Side-chain variation in a nanobody directed at the ribonuclease P protein

The surface covered by the starting nanobody consisted mostly of loops, bordered by a few strand residues and the end of a helix. It belonged to the protein component of ribonuclease P from Gammaproteobacteria. All structures and statements about binding given here came from computation rather than measurement.

Target sequence: MNQLQDFRFRKSQRLLTSGNYSAVFDDAQIKASHPHFLILASPNAATHARLGLVIAKKNVRHAVDRNRLKRLIRETFRGKQHQMPAIDAIVLARRGSDQLNNRETAKILDKLWERVAKKANNPNPQQRNESRSRPK

Starting nanobody sequence: ELQLVESGGGLVQAGGSLTVSCAASGFNFSLWAMGWSRQAPGKERELVAAISALGITSYADTVKGRFTISRDNAKNTLYLQMNSLKPEDTAMYYCAKINSLPGGRYAYWGQGTQVTVSG

The two are predicted to dock like this:
Amino acid sequence: MNQLQDFRFRKSQRLLTSGNYSAVFDDAQIKASHPHFLILASPNAATHARLGLVIAKKNVRHAVDRNRLKRLIRETFRGKQHQMPAIDAIVLARRGSDQLNNRETAKILDKLWERVAKKANNPNPQQRNESRSRPK
Amino acid sequence: ELQLVESGGGLVQAGGSLTVSCAASGFNFSLWAMGWSRQAPGKERELVAAISALGITSYADTVKGRFTISRDNAKNTLYLQMNSLKPEDTAMYYCAKINSLPGGRYAYWGQGTQVTVSG
């Protein structure tokens, strides 16, 4: 039945409350940006990563495209989460994201997740107190 | 080049106290949940304490109330204060970096520091 549950996207991995979203927007420790997608992330109090999605109708007009992007974001997150710390990550879809096919979208998202993991895995000796006062 | 270096182990009498520490390098320590595990001879390794990036702690029942996990993110250091030590606490103690994975955790371990409780 669920023979490899470590690789499935579980409900516990979902960022479920407006308060959780606000905490990430107010104090993102990791940002990975692309013209069509933005990933913001902060450490959480759990021991596993959680995912939130922001796919606004103004940026992605059609519901079928929003649902397609949600699926691709979840799939690419699931494939990379073993390389990441326990963070709350929000993926924002920007204008133009609905113009890409599935292969192109997955490539972009995989690279963005790699950048998130690299930033979390690189030492940060210059960082004392990052300015995190600017909310999104 | 990820490194976790445990220290502070030694011989202590039953009822005594000991603090072990772990110096971390090669990753952004402040973003990661961390933990302590132990392995006694002939026994399976067990996670005894964990601390989230935000300082939320959890403990195995066998050590709750006696052990305290803490972290100093400015020094990239993890600590385990062990009080009221018992002979059954004798083990190699390992510092662990906790990776996020649903249903389980992968961990990177250091070389360990030996804690021996006599009596």

Residues were numbered sequentially along each chain, without an antibody numbering scheme. The binder's CDR1 loop lay against target A120 and N121, CDR2 against target P43 to A45, and CDR3 around target H48 and M84. Each step applied one or two swaps to the template, meaning the best design so far, and was judged against it.

1. The CDR2 swap I56S gave a large predicted gain. Isoleucine and serine both only grazed target A45, so the local contacts did not explain the result. The binder shifted, however, and its N99 came to rest against target H82, suggesting that the smaller, polar side chain allowed a better overall seating. This variant became the template.

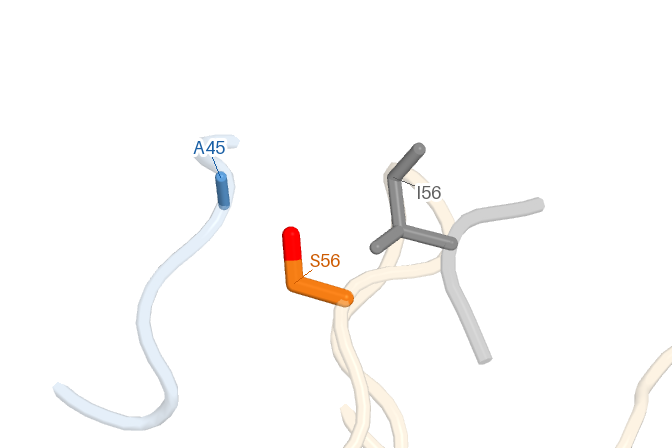
The I56S swap beside target A45, with the old side chain in gray, the new one in orange and the target in blue. Dashes in these pictures mark polar contacts in a single prediction; the discussion ignores those that don't recur across predictions.

2. With N28T in CDR1 and R105P in CDR3, predicted binding was weaker. Binder N28 had packed against target A120 and formed backbone-to-backbone hydrogen bonds with A120 and N122. Threonine hydrogen-bonded to the target backbone at K119, A120 and N122, but lost the packing and the backbone pairing with N122. Neither residue at binder position 105 made a steady contact, and binder N99 left target H82. Either swap could have been responsible.

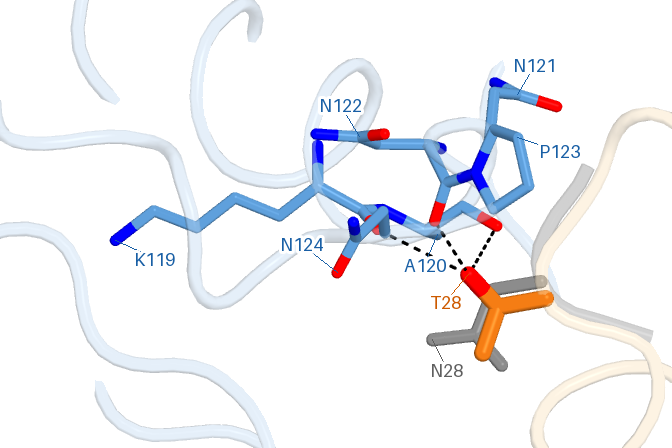
The N28T swap with target residues K119 to N124.

3. N28L alone made a poorer predicted binder. Leucine still lay against target A120, but the backbone hydrogen bonds to A120 and N122 disappeared. As the binder moved, its L31, L54 and S100 lost contact with target I30, P43 and H48, respectively. New hydrogen bonds from binder S100 to target Q81 apparently did not compensate.

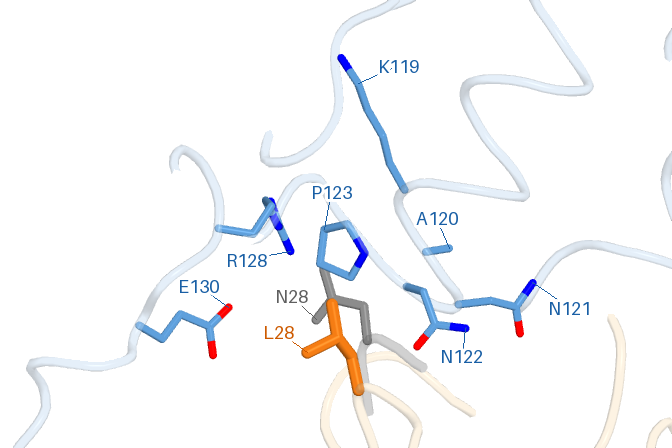
The N28L swap with target K119 to P123, R128 and E130.

4. Combining L54K in CDR2 with S100G in CDR3 left predicted binding about the same. In a shifted pose, lysine retained the leucine's contacts with target N44 and A45 but not P43. Glycine gave up the serine's packing against target H48 and A49, while pairing its backbone with those of target A49 and M84. The template was unchanged.

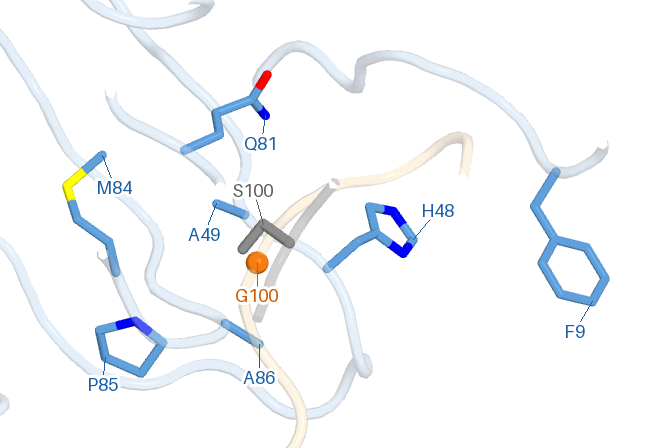
The S100G swap among target residues including H48, A49, Q81 and M84.

5. The CDR2 pair S56G and S58A was predicted to bind far worse. Glycine lost the marginal contact with target A45, while alanine gained one with target F7. Further away, binder N28 no longer packed against target A120, and binder S100 lost a hydrogen bond to the target M84 backbone. Glycine may have loosened the loop, although its effect was not isolated.

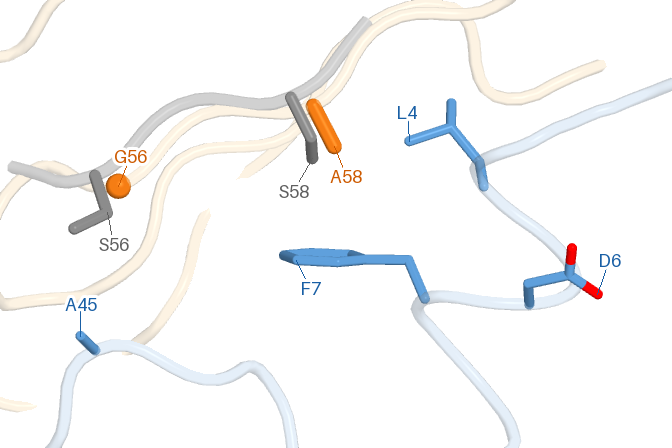
The S58A and S56G swaps with target L4, D6, F7 and A45.

6. L31R in CDR1, together with Y106G in CDR3, brought a large predicted loss. Binder L31 had nestled among target Q29, I30, P43 and A120, whereas binder Y106 had no stable partner. The variant could not be placed reliably on the target. A charged arginine plausibly suited this largely nonpolar patch poorly, but removing the tyrosine could also have disturbed CDR3.

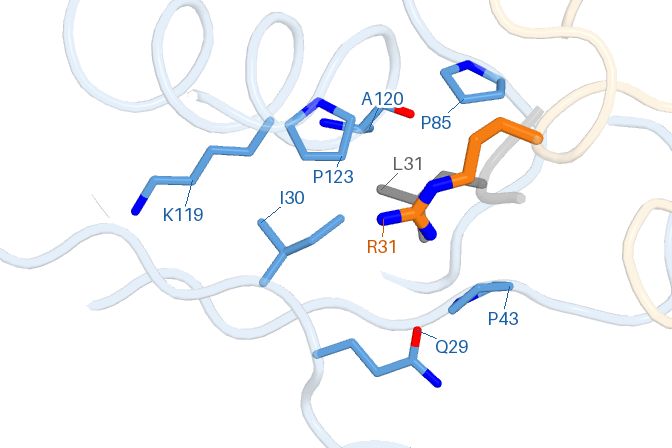
The L31R swap with target residues including Q29, I30, P43 and A120.

7. The neighbouring CDR3 swaps L101F and P102Y were expected to hurt binding. Leucine had rested on target Q81 and H82, and proline had brushed target F9. The binder moved, with phenylalanine now meeting target Q5 and tyrosine meeting target R10. The two aromatic rings may have been too bulky for the loop's earlier position.

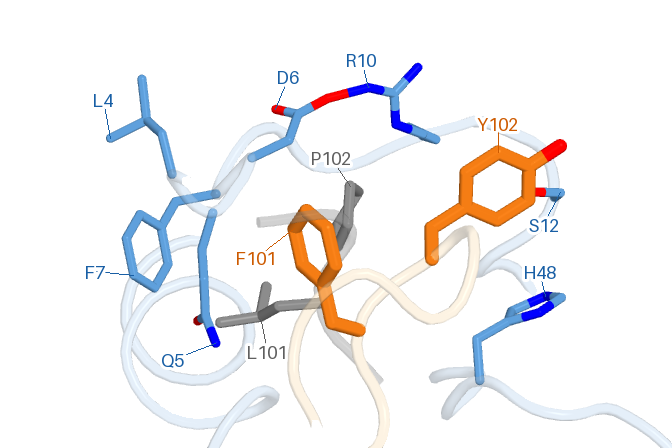
The L101F and P102Y swaps with target residues including Q5, F7, R10 and H48.

8. On its own, L54K weakened predicted binding. Lysine again touched target N44 and A45 but missed P43, whose nonpolar ring probably suited leucine better, and binder S100 lost its packing against target H48. Comparison with step 4 suggested that S100G had offset the cost of the lysine there.

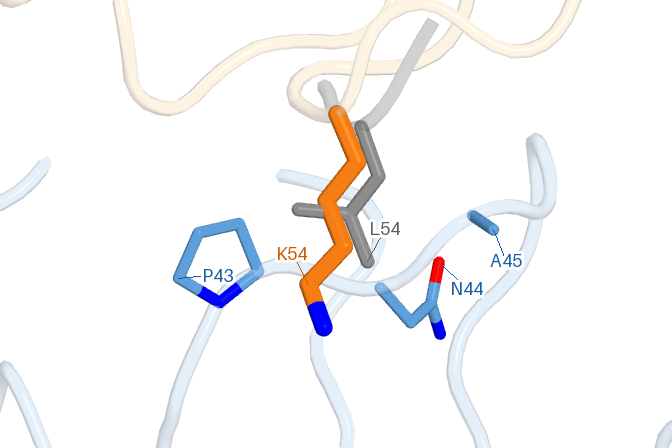
The L54K swap beside target P43, N44 and A45.

9. S52L, in CDR2, produced a far poorer predicted binder. Serine had sat against target A45 and hydrogen-bonded to its backbone, a bond that a leucine side chain cannot make. The binder shifted so that its L52, A50 and S58 met target F9, while its N28 lost packing and backbone pairing with target A120 and its N99 left target H82. The site appeared to need a small, polar residue.

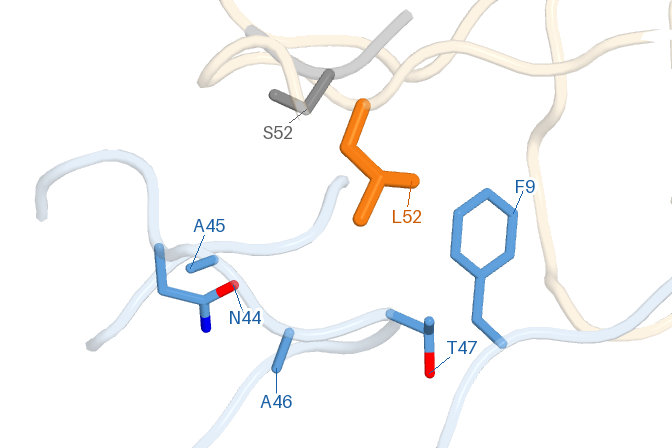
The S52L swap with target F9 and N44 to T47.

10. The CDR1 swap F27L led to a predicted loss. The phenylalanine had packed against target N121, whereas leucine only skimmed target A120 to P123. The pose changed, and binder N99 again parted from target H82. Hydrophobic character alone seemed insufficient to replace the broad, flat ring.

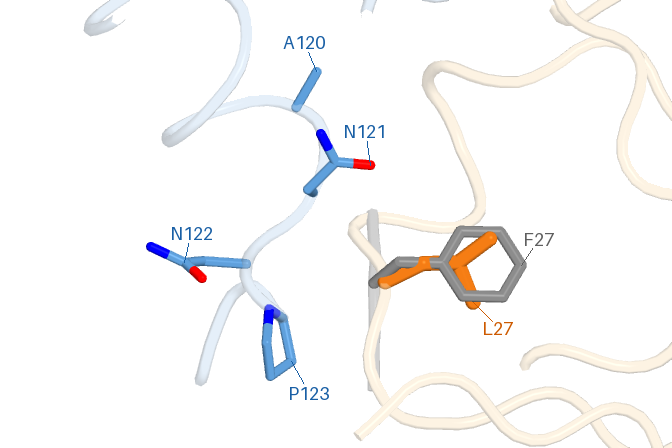
The F27L swap with target A120, N121, N122 and P123.

11. With A50W in CDR2 and L101A in CDR3, predicted binding was stronger. Binder A50 had reached only target F7, but tryptophan spanned F7, A46 and T47. Binder position 101 exchanged packing against target Q81 and H82 for a backbone-to-backbone hydrogen bond with target T47. In the shifted pose, binder Y106 met target L4, although binder N28 lost its packing with target A120 and binder S100 a hydrogen bond to target M84. The large ring may have filled spare room while the alanine let CDR3 settle, but their contributions were not separated. Both swaps joined I56S in the template.

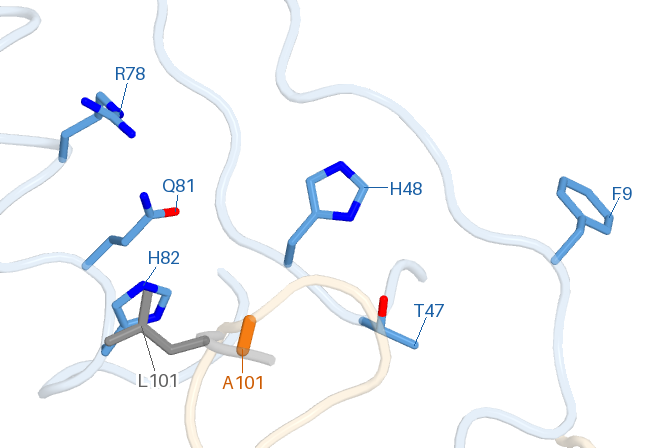
The L101A swap with target residues including T47, H48, Q81 and H82.

12. Changing CDR1 through L31M and W32V made predicted binding far weaker. Binder L31 had occupied the patch around target I30 and P43, while binder W32 had covered target M84, P85, A120 and N121 and hydrogen-bonded to the A120 backbone. No dependable arrangement emerged for the variant. Valine offers neither the reach nor the hydrogen-bond donor of tryptophan, making it a plausible cause, though methionine may have contributed.

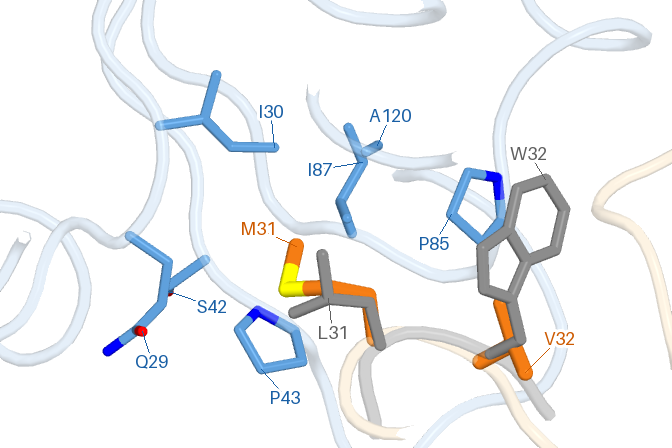
The L31M and W32V swaps with target residues including I30, P43, P85 and A120.

13. K97L, at the base of CDR3, was expected to hurt binding greatly. The lysine had hydrogen-bonded to target N121, and leucine, lacking a polar tip, found no lasting partner. Binder W32 and Y106 lost packing with target A120 and L4, respectively, while binder S100 rearranged its hydrogen bonds. The lysine therefore seemed to help align the wider interface.

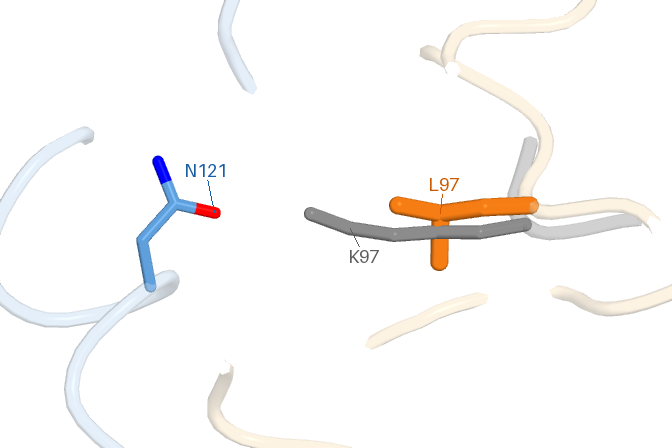
The K97L swap beside target N121.

14. The F27D variant was predicted to bind far worse. A short, charged side chain replaced the ring that had lain against target N121, and the binder's placement became uncertain. Together with the milder loss from leucine in step 10, this suggested that both nonpolar surface and aromatic shape mattered here.

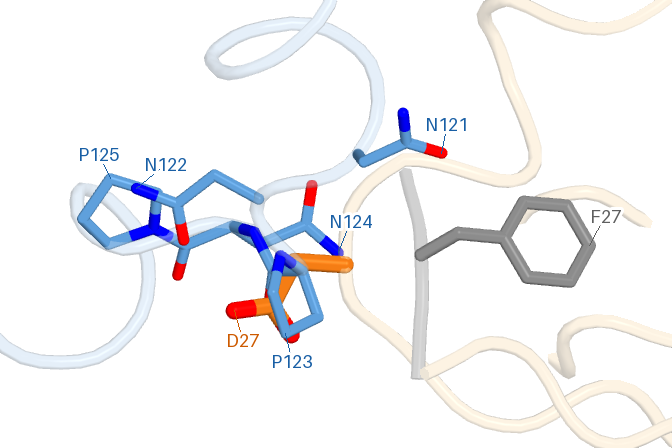
The F27D variant laid onto the earlier design's pose, with target N121 to P125.

15. S100D in CDR3 caused a large predicted loss. Serine had fitted against target H48 and A49 and hydrogen-bonded to the backbones of target A49 and M84. Aspartate instead bonded through its own backbone to target T47 and H48. The displaced binder gained some contacts, but its L31, W50 and A53 lost those with target Q29, A46 and P43, respectively. Since glycine had been tolerated in step 4, added size or charge was a likelier cause than the missing hydroxyl.

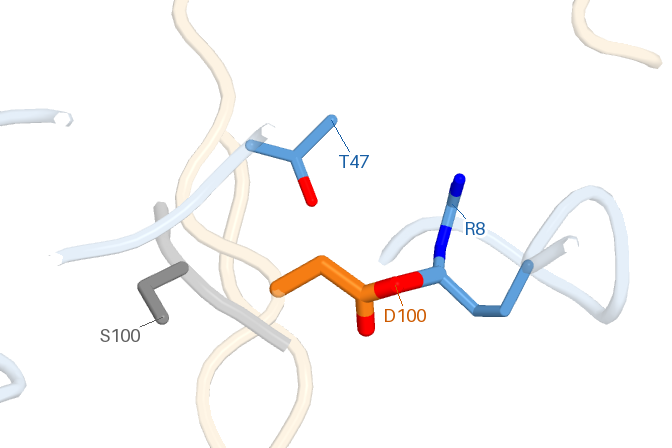
The S100D swap with target R8 and T47, the old binder laid onto the new pose.

16. N28T combined with W50A yielded a far poorer predicted binder. Binder N28 had paired with the target A120 backbone and touched target N124. Threonine kept that pairing, hydrogen-bonded to the target backbone at K119, A120 and N122, and packed against A120 and P125. Alanine lost the tryptophan's contacts with target F7, A46 and T47, and binder Y106 left target L4. These changes pointed to the missing tryptophan, but N28T had also featured in the loss at step 2 and could have shared the cost.

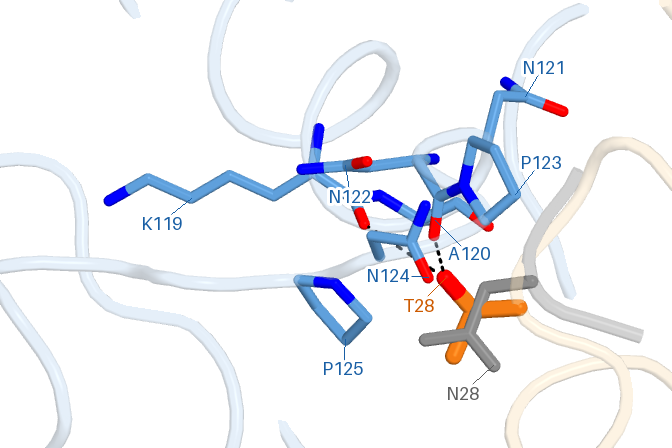
The N28T swap with target residues K119 to P125.

The best design overall was the template from step 11, carrying I56S, A50W and L101A. It was predicted to bind far better than the starting nanobody, and its interface was modelled with moderate confidence.

Final nanobody sequence: ELQLVESGGGLVQAGGSLTVSCAASGFNFSLWAMGWSRQAPGKERELVAWISALGSTSYADTVKGRFTISRDNAKNTLYLQMNSLKPEDTAMYYCAKINSAPGGRYAYWGQGTQVTVSG

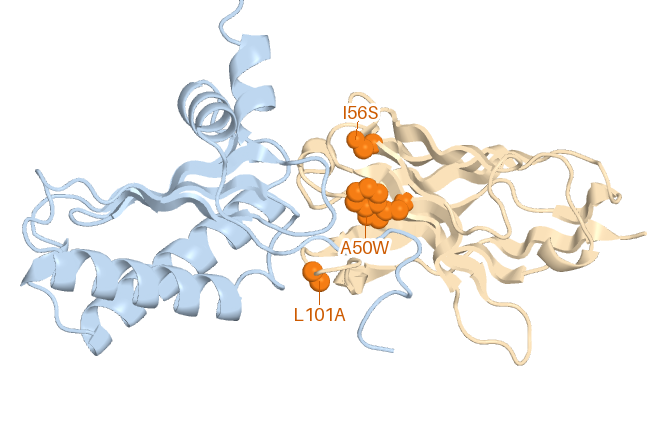
The whole final complex, with the target in pale blue, the binder in pale orange and the side chains that differ from the start as orange spheres.

Around target A120 and N121, the predictions favored a binder with an aromatic ring at position 27, asparagine at 28 and a hydrogen-bonding lysine at 97. Binder L31 and W32 linked this helix end to nonpolar target residues such as I30, P43 and P85, although neither was varied alone. Along target P43 to T47, they favored small polar residues at binder positions 52 and 56, leucine at 54, and tryptophan at 50 paired with alanine at 101. Binder position 100, between target A49 and M84, was best kept small and uncharged. The predictions argued against charge at binder positions 27, 54 and 100, bulky aliphatic side chains at 28, 52, 56 and 97, and a pair of aromatic residues at 101 and 102.